The target is a hemerythrin HHE cation binding domain-containing protein, or possibly one domain of it.

Target sequence: MNQSLADELVMMLLEDQRLLQRLFDSGELPSDSYHPRLKALHQRNASRLKEIIRAHCWPGISLVGEEASKAAWLVAQHSVSEAGFMAECVHLLEEAVAKDDAEGWQLAFLQDRVRTLAGEPQYYGTQFDVDENGWPTPFPIKDPASVNERRAQLGLDSLEERLGQMTEQERKRRANSQHAS

Starting minibinder, 69 residues: MSEYEFFYSLYQQTYDLIENSNLSEEEKKELKREFWQILAQGHYSALGESGFYEIMKEFYEDLKEKFNK

In silico complex, binder last:
């Protein structure tokens, strides 16, 4: 295990999460657009992850441990200004999953984000839109009749179970917002 | 939120709470999986950043209550 690299990846994630928390606490989030400070941080982290990948290949669990490997994956999830890089990370993650060096649900999330950002139907139903009343609804899904088979192959629960969880989360959020006002 | 809590991110608090629990390693793995999936939904989710930040806070508070710490 490369502990120095693992520590760096976790710190990149912590910087992301601390900035997010500060922007919510200051009232700058929620925002109508991609907050420029978040965008700058995500682009800096994407650049560093590219360097890490060039030097070490995908930072899988065997190289950096579970937490740091998830941190690298989350950096890729946030690289939305870098569509080509995200697509490359999908291919690297496929190889890592095949070796049990990453989890299949991570691949499902990243692949679906690449597709939805490109305006294409997603494979696994992991990315959600909202309906006209603000309730979660999945972005379009390719071959939806077989989606649960594809989800199961990557270790995901059923789409119906996931949608139910997200709907309940939104119901709770609305109840808490009434008490916060 | 206190100045101390401002510097100690919600991510760190939640992850540490799971890791330091008396749960089995399998139970910890399942909670961490749910936590990571919440993080993956955030920021560019159609539900918006505030929706997922509140969901992360609720996840943390529910665990804290369950662990009675």
């Amino acid at each position: 295990m490369n502990q120095s690299l693992a520590d760096e990846l976790v710190m990149m994630l912590l910087e992301d999460q601390r900035l997010l928390q500060r922007l919510f606490d200051s009232g700058e989030l929620p925002s109508d657009s991609y907050h420029p400070r978040l965008k700058a941080l995500h682009q800096r982290n994407a650049s560093r992850l590219k360097e890490i990948i060039r030097a070490h290949c995908w930072p899988g669990i065997s190289l950096v441990g579970e937490e740091a490997s998830k941190a690298a994956w989350l950096v890729a999830q946030h690289s939305v200004s870098e569509a080509g890089f995200m697509a490359e990370c999908v291919h690297l993650l496929e190889e890592a999953v095949a070796k049990d060096d990453a989890e299949g649900w991570q691949l499902a999330f990243l692949q679906d984000r690449v597709r939805t950002l490109a305006g294409e139907p997603q494979y696994y139903g992991t990315q959600f839109d909202v309906d006209e009343n603000g309730w979660p609804t999945p972005f379009p899904i390719k071959d939806p009749a077989s989606v649960n088979e594809r989800r199961a192959q990557l270790g995901l629960d059923s789409l119906e179970e996931r949608l139910g969880q997200m709907t309940e989360q939104e119901r709770k959020r609305r109840a808490n917002s009434q008490h916060a006002s | 939120m206190s100045e101390y809590e401002f510097f100690y991110s919600l991510y760190q608090q939640t992850y540490d709470l799971i890791e330091n629990s008396n749960l089995s390693e399998e139970e910890k793995k399942e909670l961490k999986r749910e936590f990571w999936q919440i993080l993956a939904q955030g920021h560019y989710s159609a539900l918006g950043e505030s929706g997922f930040y509140e969901i992360m806070k609720e996840f943390y508070e529910d665990l804290k209550e369950k662990f009675n710490k």

The site is mostly helical, mixing nonpolar target residues such as L13, L74 and W105 with charged ones such as R18, E67 and R113. All structures and binding changes here are computed, not measured in the lab. Each round alters the best design so far, and its swaps are dropped unless noted as kept.

## Round 1

Y44→N + A46→S in the binder is expected to leave affinity about intact. N44 gives up tyrosine's contacts with target Y34 and V80, and S46 loses a backbone hydrogen bond to target F128. These starting loop contacts appear dispensable.

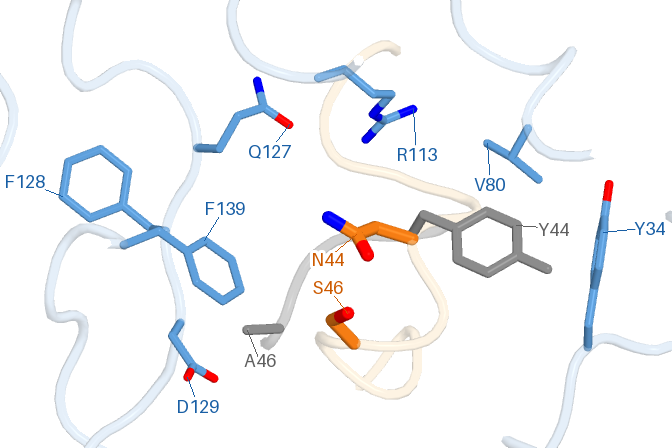
Y44→N + A46→S near target Y34, V80 and F128, with old side chains gray, new ones orange and target residues blue. In every panel, a dashed line is a polar contact in that particular model; the text counts only contacts that most of the models share.

## Round 2

Given S9→N + E49→K, the variant is expected to roughly equal the best design so far in binding. Binder position 9 only grazes the target either way. K49 leaves target F24 and brushes P30, so this loop position seems to tolerate charge reversal.

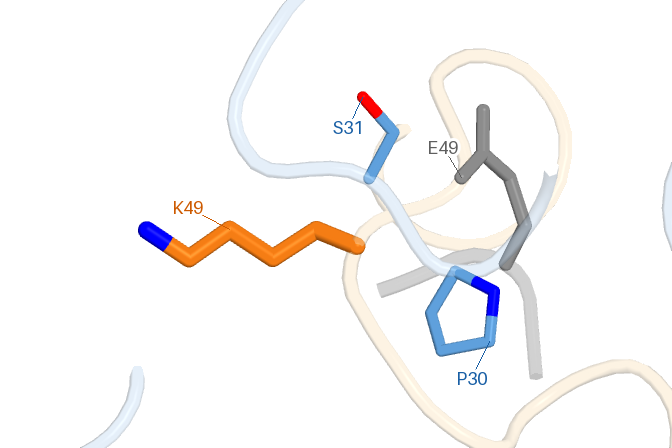
E49→K near target P30 and S31, with the old binder laid onto the new pose.

## Round 3

A40→R + A46→M is expected to weaken binding greatly. No reliable complex emerges. Binder A40 had nestled against target W73 and F109, where a long, charged arginine may not fit, though the methionine could share the blame.

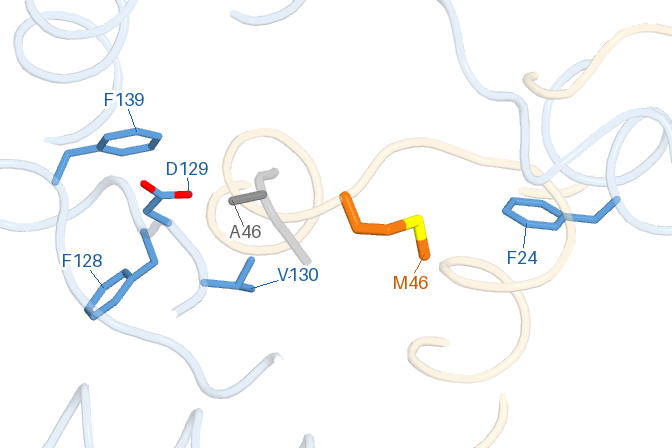
A46→M near target F128, D129 and V130, with the variant laid onto the earlier pose.

## Round 4

Adding F6→Q + S9→Y should make predicted binding weaker. Neither new side chain holds a steady target contact, yet the binder shifts, losing hydrogen bonds from its L10 and Q12 to target Q21 and R18. The effect may be indirect.

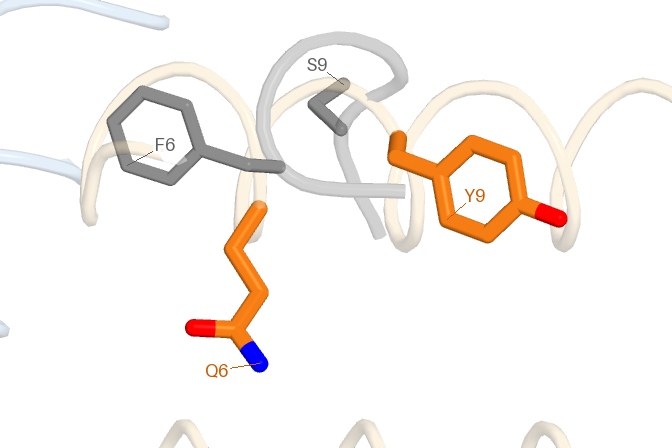
S9→Y + F6→Q, with the old binder laid onto the new pose and no target residue close enough to draw.

## Round 5

Y11→V + Q37→A seems to diminish predicted affinity sharply. Binder Y11 lay against target L13, L14 and Q17 and hydrogen-bonded to E67; valine keeps only Q17. A37 retains target F109 but loses W105, and the pose shifts. Both shorter side chains probably leave nonpolar surface uncovered.

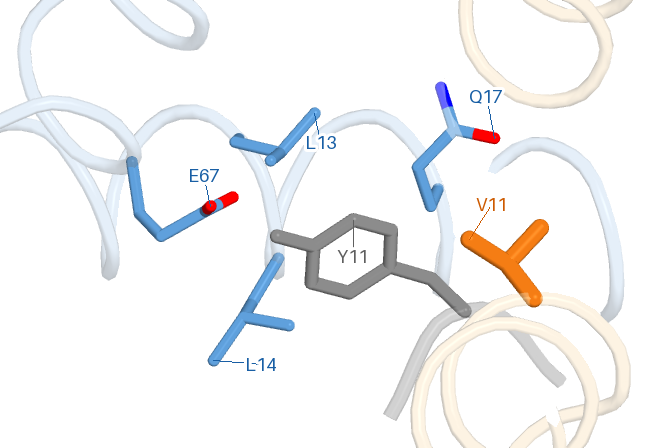
Y11→V beside target L13, L14, Q17 and E67.

## Round 6

Y15→R + L39→F + Q41→M is expected to lower affinity severely. Binder Y15 had rested on target E67 and L39 on target L74, while Q41 made only glancing contacts. The variant cannot be placed reliably, so contacts cannot identify the cause.

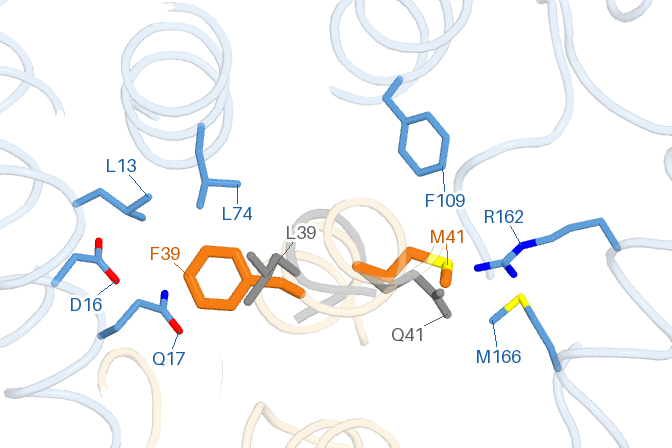
Q41→M + L39→F near target L74, F109 and R162, with the variant laid onto the earlier pose.

## Round 7

Given Y11→F + R33→K, the variant is expected to surpass the best design so far in binding, and both swaps are kept. F11 still covers target L13, L14 and Q17. It lacks the hydroxyl that bonded to target E67, but binder Y15 now supplies such a bond. K33 stays against target W105 and adds a hydrogen bond to the G155 backbone, while binder F7 engages target R18. Either swap could account for the gain.

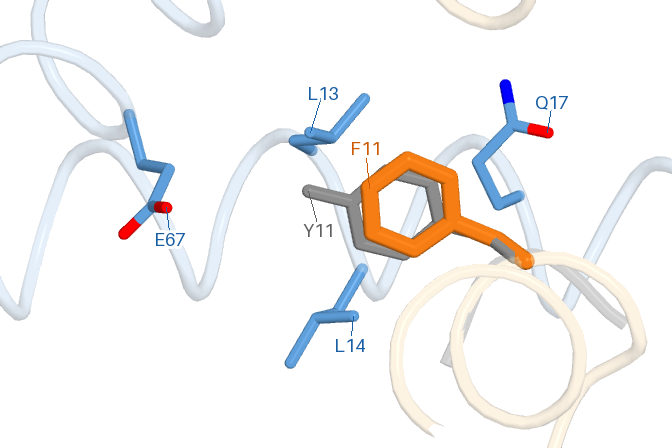
Y11→F beside target L13, L14, Q17 and E67.

## Round 8

L10→F + L39→F is expected to weaken binding greatly. F10 keeps its backbone bond to target Q21, and F39 reaches target Q17 as well as L74. However, binder F11 loses target L14 and binder K33 loses target W105, suggesting that the added bulk unseats neighboring contacts.

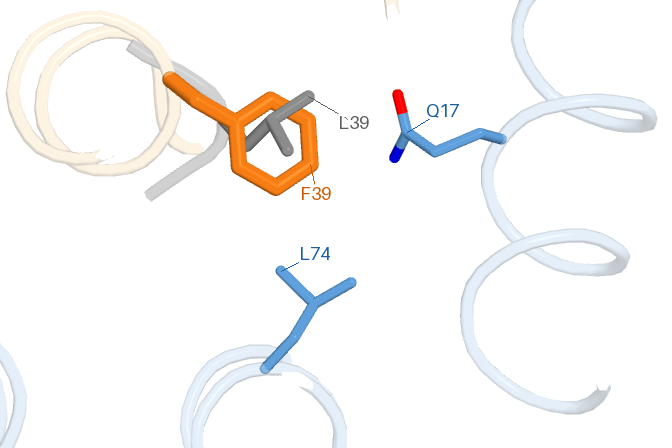
L39→F beside target Q17 and L74.

## Round 9

Adding Q41→E + Y44→F should make predicted binding little different. E41 trades hydrogen bonds with target R113 and R162 for a salt bridge to R162. F44 meets target V80, where tyrosine now only skimmed R113. Gains and losses may cancel.

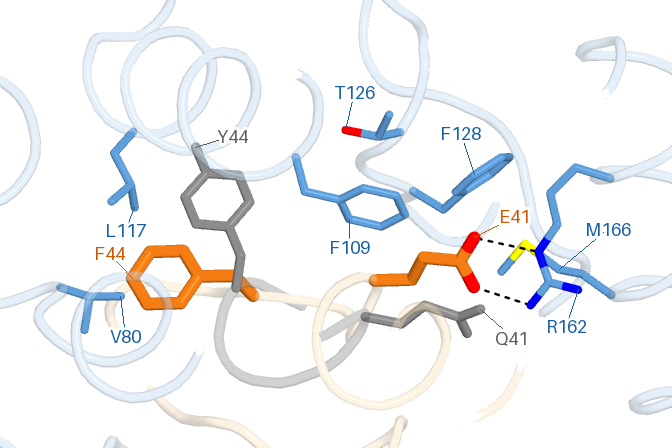
Q41→E + Y44→F near target V80, F109 and R162.

## Round 10

Y44→L + A46→R + E58→V seems to enhance predicted affinity, and all three swaps are kept. L44 settles against target T116, L117 and F139, a largely nonpolar patch suited to leucine. R46 only skims the target near D32 and D131. In the binder's last helix, V58 exchanges a hydrogen bond to target N176 for contact with K172 and R173, probably along their hydrocarbon stems. The swaps' separate shares are unknown.

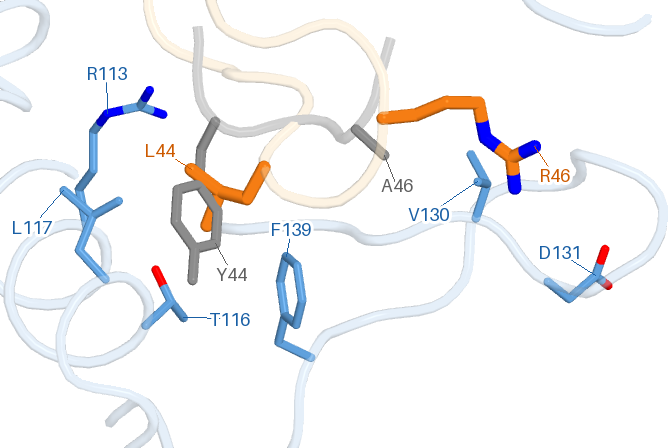
Y44→L + A46→R near target T116, L117, D131 and F139.

## Round 11

W36→F + H43→G + V58→Q is expected to lower affinity. Binder W36 spans target L13, K70, A71, W73, L74 and W105, and the smaller ring loses A71 and L74. Q58 keeps target K172 but loses R173. Binder H43 had little contact to give up, although glycine may loosen its loop.

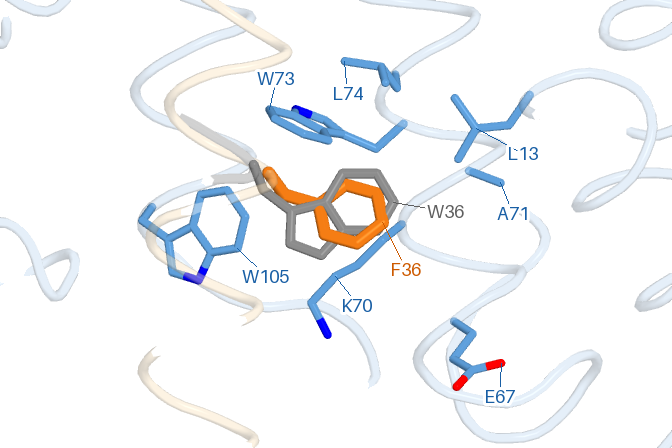
W36→F among target L13, K70, A71, W73, L74 and W105.

## Round 12

Given W36→F + L39→A, the variant is expected to bind about as well as the best design so far. F36 holds only target L13, K70 and W73. A39 leaves target L74 but gains a backbone hydrogen bond to H78, and binder K32 forms a salt bridge with target E67. These additions may offset the smaller side chains.

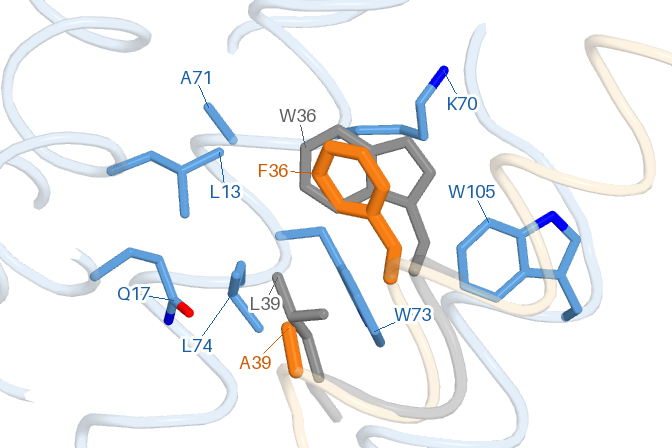
W36→F + L39→A near target L13, W73, L74 and W105.

## Round 13

W36→F + Q37→I + L44→F is expected to weaken binding. F36 again loses target A71 and L74, while I37 keeps target W105 and F109 and adds R162. F44 retains target L117 but exchanges T116 and F139 for V80, perhaps fitting the patch less well than leucine.

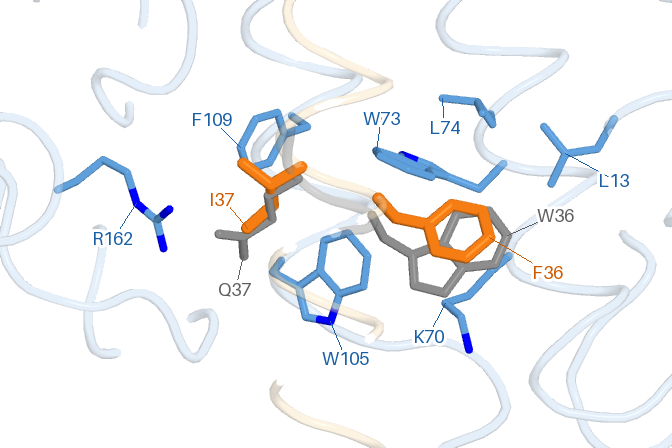
W36→F + Q37→I near target W73, W105, F109 and R162.

## Round 14

Adding Q37→S + H43→F + S50→D should make predicted binding weaker. S37 loses target W105, and F43 only brushes the target. D50 stays beside target F24 and L29, nonpolar neighbors that may disfavor its charge. Binder L44 also slips off target F139.

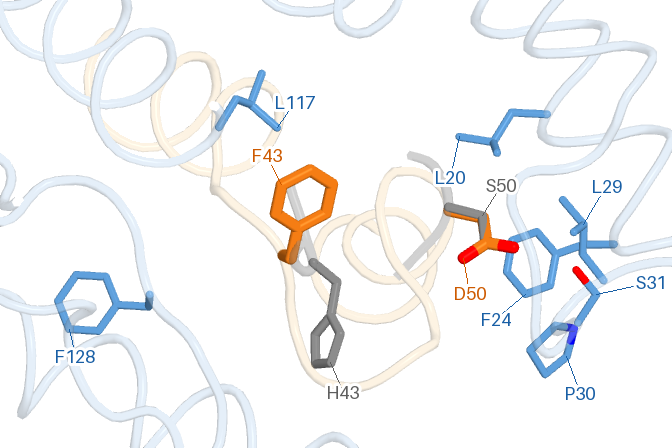
S50→D + H43→F near target F24, L29 and L117.

## Round 15

Q12→E + W36→F seems to leave predicted affinity about intact. E12 stays against target L14 and turns the hydrogen bond with R18 into a salt bridge. That may compensate as F36 loses target A71 and L74 and binder F7 loses target R18 and Q21.

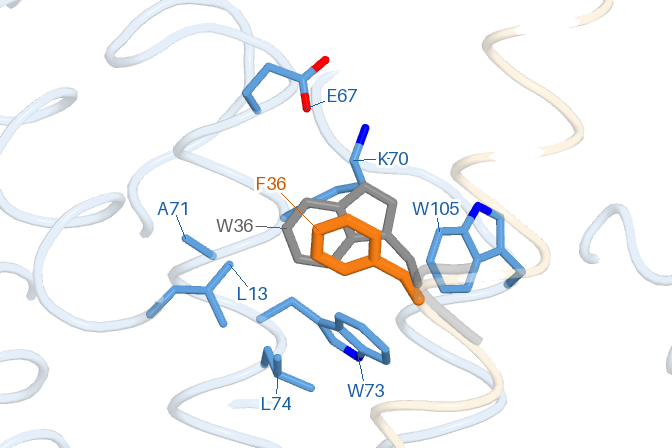
W36→F beside target L13, K70, A71, W73, L74 and W105.

## Round 16

F11→V + R46→M + E54→S is expected to lower affinity. As in round 5, V11 keeps target Q17 but loses L13 and L14. M46 gains contacts with target Y34 and V80, and S54 remains against target R173. The missing ring is a plausible cause, though it is not tested alone.

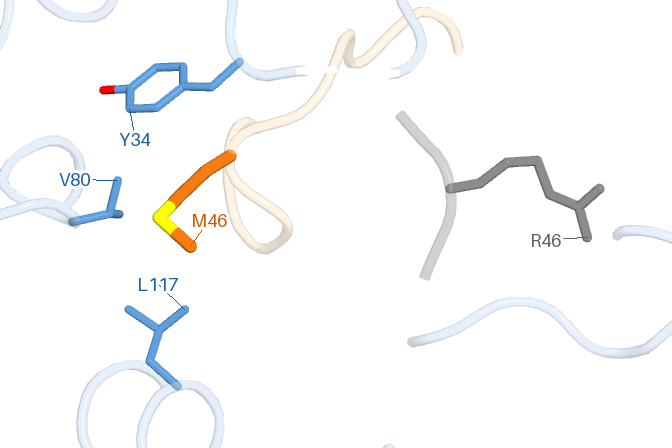
R46→M near target Y34, V80 and L117, with the old binder laid onto the new pose.

## Round 17

Given E34→T + Q37→R + A40→E, the variant is expected to fall far short of the best design so far in binding. Binder position 34 had little contact to lose. R37 leaves target W105 and F109, making a backbone bond to R162. E40 loses its hold on target Q77 and puts a charge against W73 and F109. With round 3, this suggests that long, charged residues suit position 40 poorly.

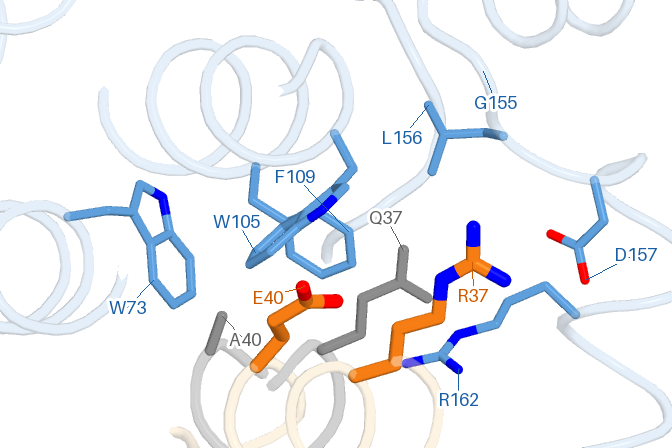
A40→E + Q37→R near target W73, W105, F109 and R162.

## Round 18

W36→F + L44→F is expected to weaken binding. F36 loses only target A71, and F44 keeps leucine's partners, so local contacts explain little; farther away, binder F7 loses target R18 and Q21. Since W36→F is tolerated in rounds 12 and 15, suspicion falls on F44 or the pairing.

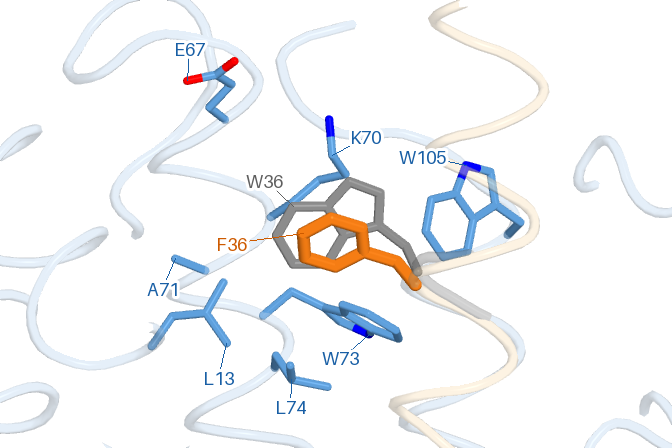
W36→F among target L13, K70, A71, W73, L74 and W105.

## What the predictions favor

The best design overall comes from round 10 and carries Y11→F + R33→K + Y44→L + A46→R + E58→V. It has a confidently modelled interface and is predicted to bind better than the start.

Final sequence: MSEYEFFYSLFQQTYDLIENSNLSEEEKKELKKEFWQILAQGHLSRLGESGFYEIMKVFYEDLKEKFNK

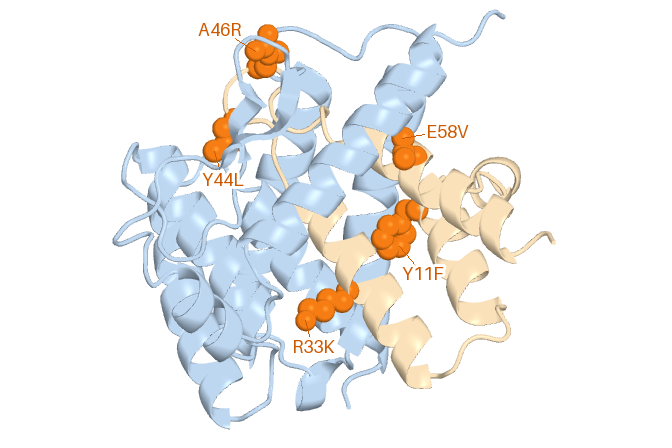
The whole final complex, with the target pale blue, the binder pale orange and side chains that differ from the start as orange spheres.

The predictions favor a nonpolar core, though every inference rests on combined swaps. Binder position 11 suits an aromatic ring over target L13 and L14. Tryptophan at 36 gives the broadest coverage around target W73, L74 and W105, with phenylalanine sometimes tolerated. Glutamine at 37 and small alanine at 40 fit against target F109. Leucine at 44 suits target T116, L117 and F139, and valine at 58 lies along target K172 and R173.

Around this core, the modelled design uses hydrogen-bonding side chains: binder Q12 to target R18, Y15 to target E67, and K33 to the target G155 backbone. The predictions argue against valine at binder position 11, phenylalanine at 39, very short side chains at 37, and long, charged ones at 40.